Reshaping a Minibinder for a VOC Domain-Containing Protein

A tryptophan beside a pair of arginines is the landmark of this site on the target, a VOC domain-containing protein. The minibinder facing it has 73 residues and three helices.

Target sequence: MHHSRLSTLVIDCQVDDLATATAFWSKALGKPVASPDQDGDGRYAELRTAADEPIILLQKVEHASRVHLDIETDDLDAEVARLERLGARRIAFVRERWWVMEAPGGHRFCVVKPQRETFGPHLNRWD

Starting binder: PTEGERRAFEEFREEILEKMRELKAMPDPSNEQYDAVLERIAKKIRENPAMGEEYQLLLRHFIQFERMQNGGY

Modelled complex:
């Protein structure tokens, strides 16, 4: 038995400066920027969402702009195996800490350890 | 939260930001070095419920910093 949930919606932005995209999505979604912590490069931003909503991040990327999902789980091996049985494909195990996978429709997504100190509400239980 | 609790958070936040700058300057920080910082923040979350949302945000900020240092996604 293990748990998982949709953790994060990641807005990957192929841009020189993330500020314009961040301002747009903040206004479009009605979610203020959560952190004034501009601690260096301006390569990501988080929008403030409720505890029972997914995290919304923007990040600066070198590839074409897209949205990807993070699935958080308390058991990476079990969740990756479950997702493979559903038709996903393993792409990479980054630093032995998170998986990059590809869904049957061709969308890349990540399987990650819990992104909050408490795992949070609305967990799926498997097995 | 009290003024003292807010000041303690801001001081800790500055300490974490300095740690992030140190890690960014290193050629290949170990997973244990990242985990040590994560545990420090997690402890603050557990000990400081009045500022819990702010410490949680700092935790997520550090997690994303680690991921971006190691190829993003």
């Amino acid at each position: 038995m293990h748990h998982s949930r949709l953790s994060t919606l990641v807005i990957d932005c192929q841009v020189d400066d993330l500020a314009t995209a961040t301002a747009f999505w903040s206004k479009a979604l009605g979610k203020p920027v959560a952190s004034p912590d501009q601690d260096g490069d301006g390569r990501y931003a988080e929008l403030r969402t409720a505890a029972d909503e997914p995290i919304i991040l923007l990040q600066k990327v070198e590839h074409a702009s897209r949205v990807h999902l993070d699935i958080e789980t308390d058991d990476l091996d079990a969740e990756v195996a479950r997702l493979e049985r559903l038709g996903a494909r393993r792409i990479a195990f980054v630093r032995e800490r998170w998986w990059v996978m590809e869904a049957p429709g061709g969308h890349r997504f990540c399987v990650v350890k819990p992104q909050r100190e408490t795992f949070g509400p609305h967990l799926n239980r498997w097995d | 939260p009290t003024e003292g609790e807010r000041r303690a958070f801001e001081e800790f936040r500055e300490e974490i930001l300095e740690k992030m700058r140190e890690l960014k300057a290193m050629p290949d920080p170990s997973n244990e070095q990242y985990d040590a910082v994560l545990e420090r923040i997690a402890k603050k979350i557990r000990e400081n419920p009045a500022m819990g949302e702010e410490y949680q945000l700092l935790l997520r900020h550090f997690i994303q910093f680690e991921r971006m240092q190691n190829g993003g996604y």

Nothing here is measured: every structure and every effect on binding is a model's prediction. At the start, binder helix 2 meets the target's R95 and R97, while helix 3 lies across the strands bearing the target's W98 and Y44. Each round swaps binder residues in the parent, the best design so far.

Round 1. With M20->H and E66->F, the binder is predicted to bind about as well as before. On helix 3, F66 trades a salt bridge to the target's R97 for packing against R95, R97 and W98, changes that may offset each other. Position 20, on helix 1, only grazes the target's D39 either way. The parent stays.

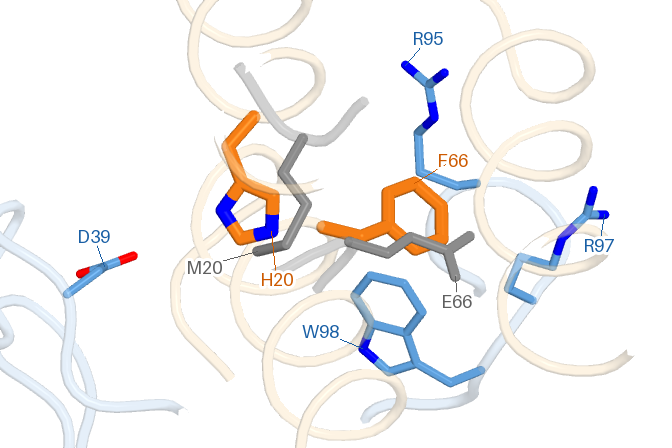
E66->F and M20->H near target D39, R95, R97 and W98, with old side chains gray, new ones orange and target residues blue. Only one of the repeated predictions is pictured each time, with dashes for its possible hydrogen bonds; the description keeps to bonds found in a majority of the models.

Round 2. For D28->W and L59->H, predicted binding shows no clear shift. Loop residue 28 gives up its salt bridge to the target's R95 but rests against it as tryptophan. On helix 3, H59 leaves the target's R116 and E117 and just brushes Q115. Neither swap is kept.

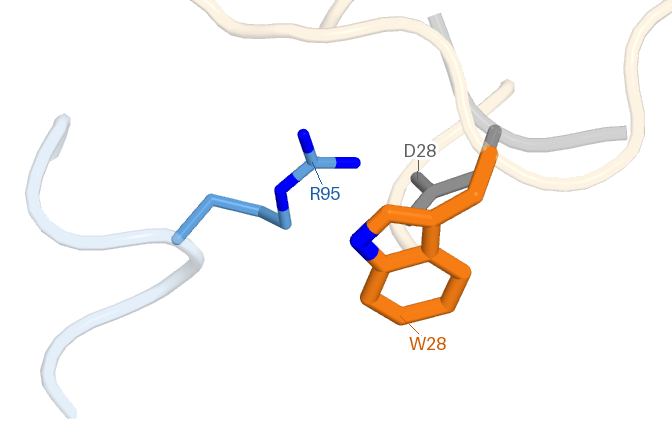
D28->W beside target R95.

Round 3. After R60->M, modelled affinity is essentially unchanged. This helix 3 position loses its salt bridge to the target's E46 but still touches I55. Removing a positive charge near the target's R116 may compensate. The parent retains R60.

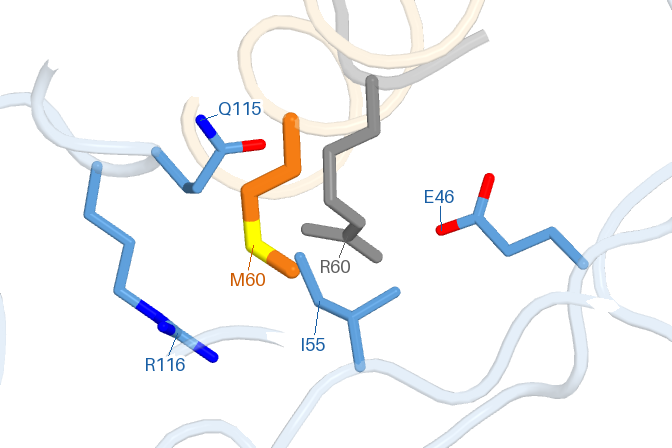
R60->M among target E46, I55, Q115 and R116.

Round 4. The A42->M variant is predicted to be about as good a binder as the parent. This helix 2 alanine scarcely reaches the target's E117, and methionine finds no lasting partner, suggesting a peripheral position. A42 stays.

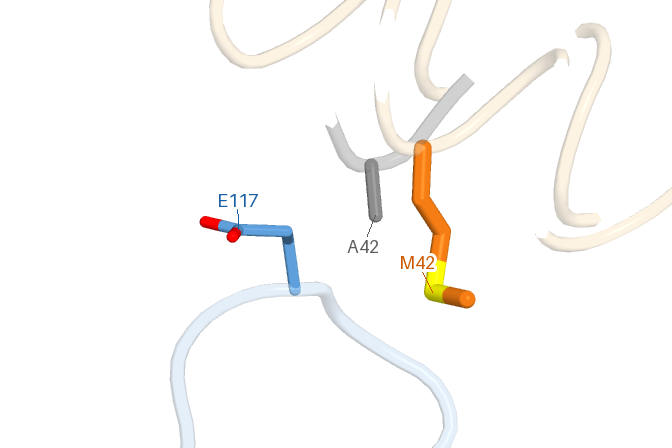
A42->M near target E117.

Round 5. Under Y73->Q, the interface is expected to become stronger. The binder's terminal residue keeps its hydrogen bond to the target's R66 and its contact with V100 and C110, but no longer leans on H68 or R108. A slimmer side chain may fit these strands more easily than a ring. Q73 enters the parent.

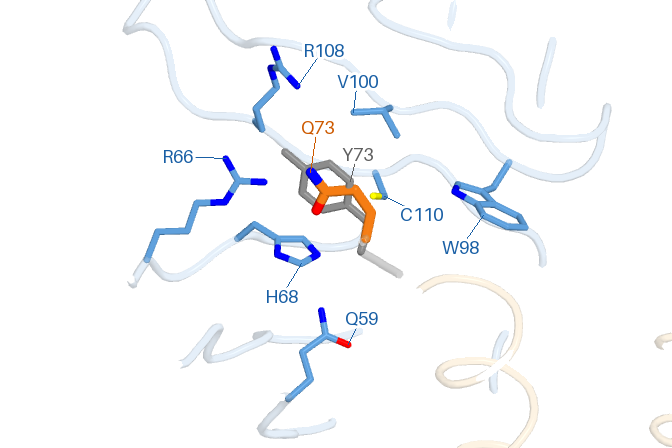
Y73->Q among target R66, H68, V100, R108 and C110.

Round 6. As for H61->W, the binder ends up with worse predicted binding. On helix 3, tryptophan preserves the contact with the target's Y44 and adds P36, while binder E54 loses its salt bridge to target R48. The larger ring may shift the helix. H61 stays.

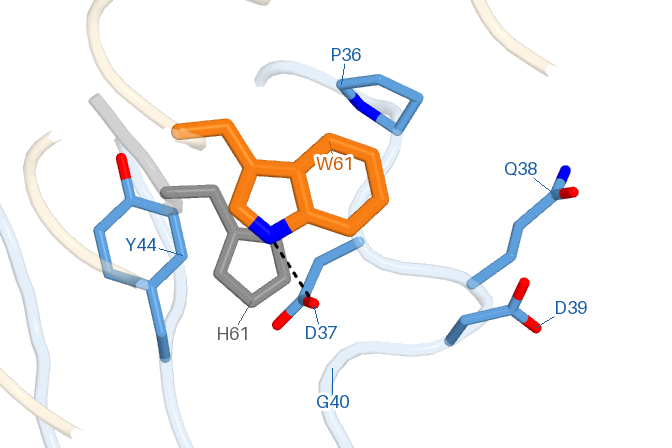
H61->W beside target Y44 and the P36 to G40 loop.

Round 7. For L17->R and H61->L, the predicted direction of binding is downward. On helix 1, R17 gives up leucine's contact with the target's D39 and only skims Q38. Binder L61 still meets the target's Y44, but the bridge from binder E54 to target R48 disappears. Both swaps are dropped.

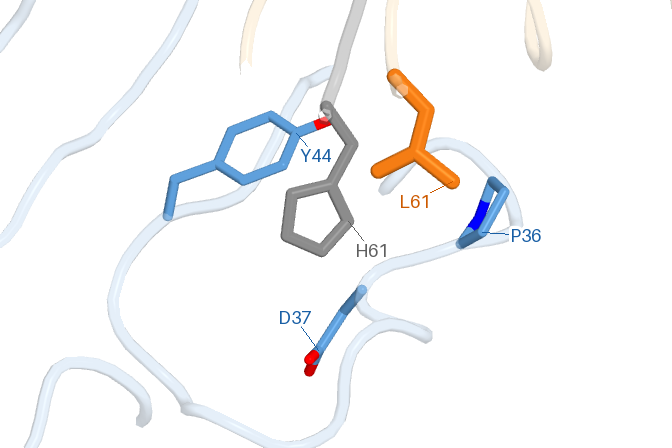
H61->L near target P36, D37 and Y44.

Round 8. After H61->L alone, computed affinity is reduced, so this swap is costly even without the change at 17. Leucine touches the target's D39 as well as Y44, yet binder E54 again loses its bridge. Histidine's compact polar ring may better suit this spot beside an acidic loop, and it stays.

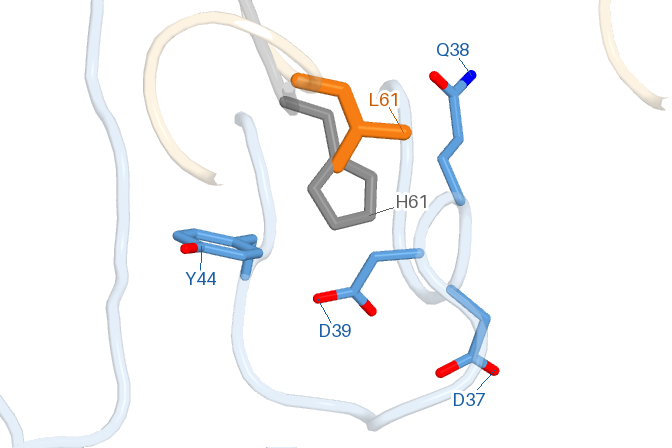
H61->L near target D37, Q38, D39 and Y44.

Round 9. The E66->M variant is predicted to be a better binder than the parent. Methionine surrenders the salt bridge to the target's R97 and lies against R95 and W98, while binder L38 settles onto target R97. A flexible, nonpolar chain plausibly suits the tryptophan ring and the arginine's hydrocarbon stem. M66 is carried forward.

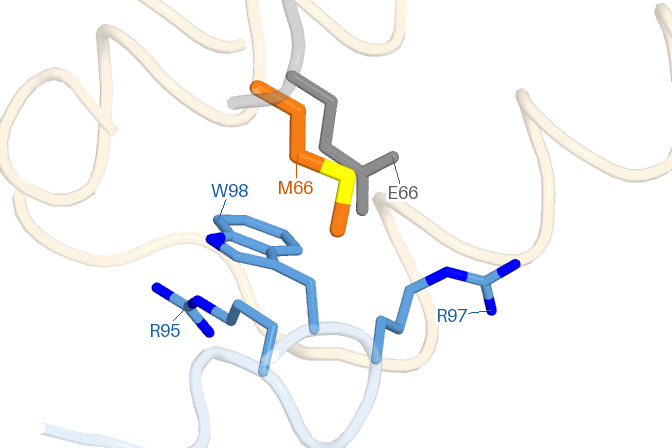
E66->M beside target R95, R97 and W98.

Round 10. Under N31->E and Q64->T, the modelled interface becomes far weaker. On helix 2, E31 replaces a hydrogen bond to the target's R95 with salt bridges to R95 and R97, but binder D28 and P29 lose their hold on R95. On helix 3, the shorter T64 keeps the target's Y44 while losing L57 and the hydrogen bond to Q59. Either swap could be responsible, and neither is kept.

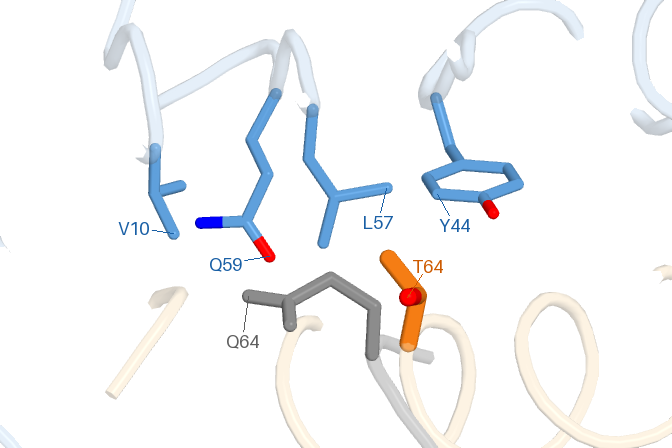
Q64->T among target V10, Y44, L57 and Q59.

Round 11. With L38->E and H61->F, the binder is expected to bind worse. On helix 2, E38 turns packing against the target's R97 into a salt bridge, while F61 touches target D39 in addition to Y44. Binder M66 slips off target R95. The effects of the swaps cannot be separated, and the parent stands.

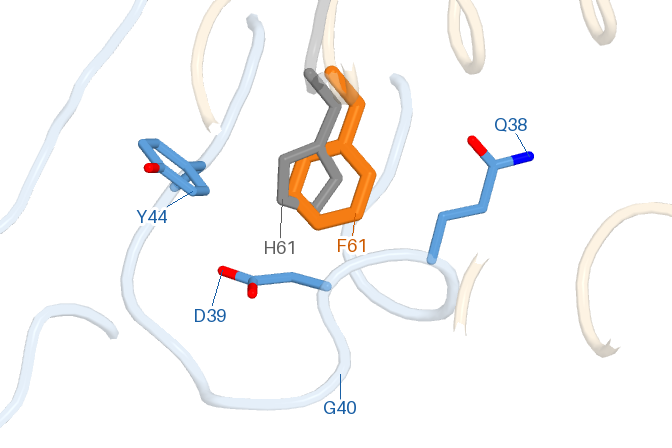
H61->F near target Q38, D39, G40 and Y44.

Round 12. For R13->Q, predicted binding moves downward. This helix 1 arginine rests on the target's Q38, which glutamine hardly reaches. Side-chain length probably matters here, and R13 is retained.

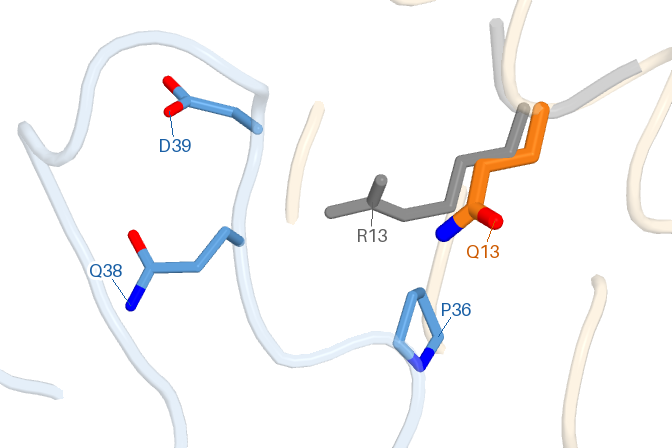
R13->Q near target P36, Q38 and D39.

Round 13. After M66->Q, predicted affinity is sharply reduced. Glutamine makes no stable contact where methionine met the target's R95 and W98, and binder L38 parts from target R97. Since the side chains are similar in length, the loss of nonpolar character is the likely cause. M66 stays.

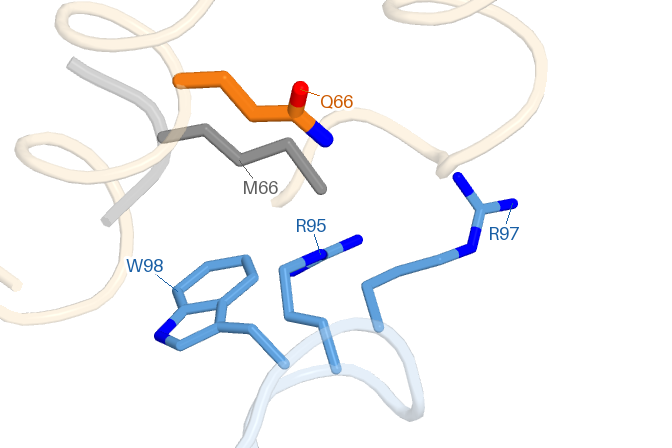
M66->Q beside target R95, R97 and W98.

Round 14. The M68->P variant is modelled as a worse binder than the parent. This helix 3 position moves from the target's Q59 to V94, and binder D28 and P29 release target R95. Proline cannot donate a helical hydrogen bond, so it may distort the helix and alter the pose. The swap is discarded.

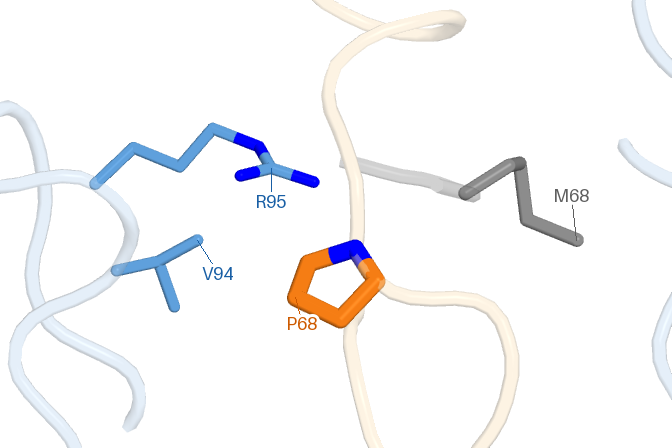
M68->P near target V94 and R95, with the old binder laid onto the new pose.

Round 15. Under Q56->E and H61->D, the interface is predicted to weaken. On helix 3, E56 gains a hydrogen bond to the backbone of the target's E117 but brings like charges together. D61 trades packing against the target's Y44 for a backbone hydrogen bond to it, and touches Q38. Added negative charge near acidic target residues may be the cost. Neither swap survives.

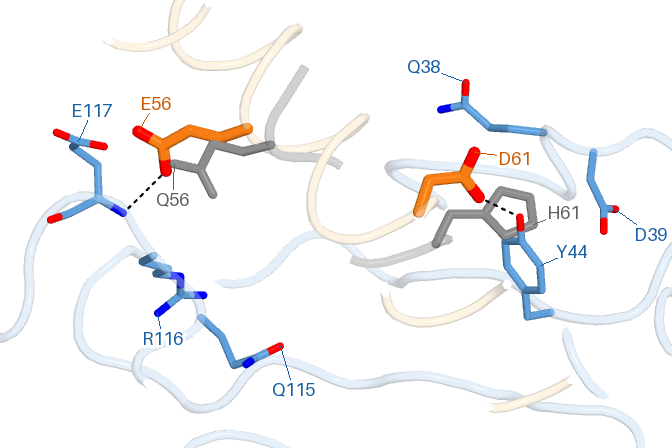
H61->D and Q56->E near target Q38, D39, Y44 and E117.

Round 16. As for K24->R and M68->Y, the binder ends up with better predicted binding. On helix 1, R24 keeps lysine's salt bridge to the target's D41 and its closeness to the like-charged R43. Where methionine touched the target's Q59, Y68 reaches V61 and hydrogen-bonds to the backbone of E62. The contacts change more at 68, but neither swap is tested alone. Both join the parent.

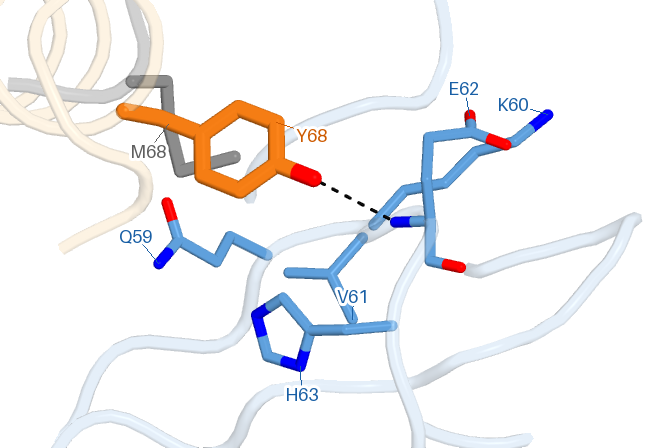
M68->Y beside target residues Q59 to H63.

Round 17. For Y34->Q, computed binding moves steeply downward. This helix 2 tyrosine lies against the target's R95, which glutamine merely grazes, and the links from binder D28 and P29 to R95 vanish too. The ring probably holds the arginine in place for those partners. Y34 stays.

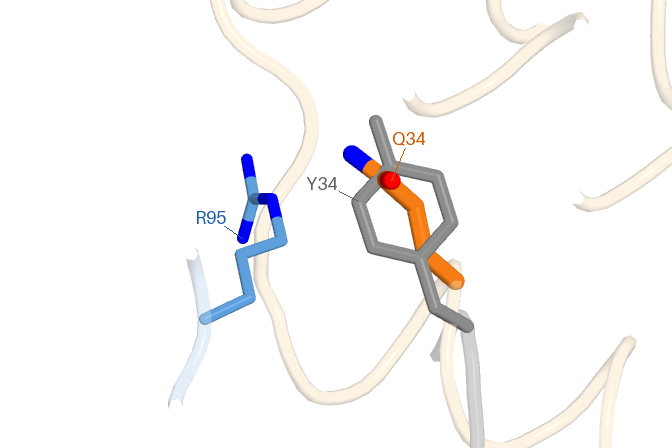
Y34->Q beside target R95.

Round 18. After Q73->L, predicted affinity improves. The terminal residue keeps its backbone hydrogen bonds to the target's Q59 and H68, and its packing spreads from C110 to H68, V100, R108 and F109. With leucine ahead of glutamine, and glutamine earlier ahead of tyrosine, this patch seems to prefer a medium-sized, ideally nonpolar side chain. L73 is kept.

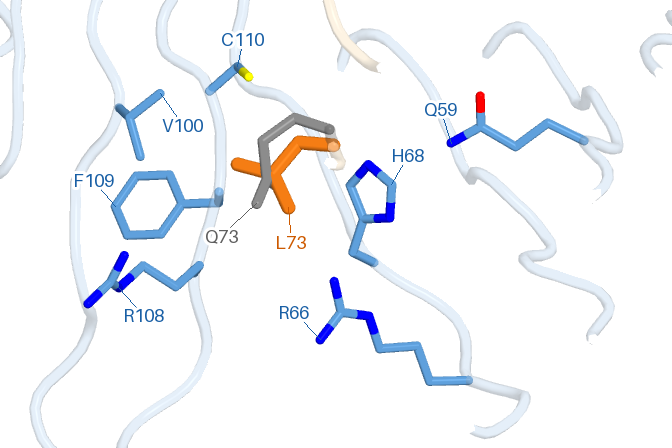
Q73->L among target Q59, H68, V100, R108, F109 and C110.

The best design combines K24->R, E66->M, M68->Y and Y73->L. It is predicted to bind far better than the start, with a confidently modelled interface.

Final binder: PTEGERRAFEEFREEILEKMRELRAMPDPSNEQYDAVLERIAKKIRENPAMGEEYQLLLRHFIQFMRYQNGGL

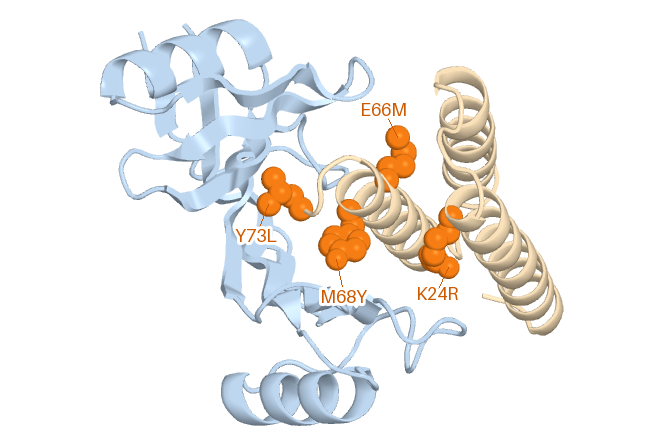
The final complex, with the target pale blue, the binder pale orange and side chains that differ from the start as orange spheres.

The predictions favor medium-sized nonpolar side chains at binder positions 66 and 73: methionine against the target's W98, and leucine against its V100, F109 and C110. They also favor surrounding the target's R95 with the binder's aromatic Y34, acidic D28, polar N31 and P29 backbone. Along binder helix 3, the preferred arrangement has H61 on target Y44, Q64 reaching target Q59, and R67 paired with target D70, although 67 is never varied. A long R13 is preferred on helix 1, and Y68 is favored together with R24.

The same predictions argue against replacing binder H61, putting proline at 68, or placing glutamine at 13, 34 or 66. A new salt bridge is no guarantee of better predicted binding, especially when existing packing is lost along the way.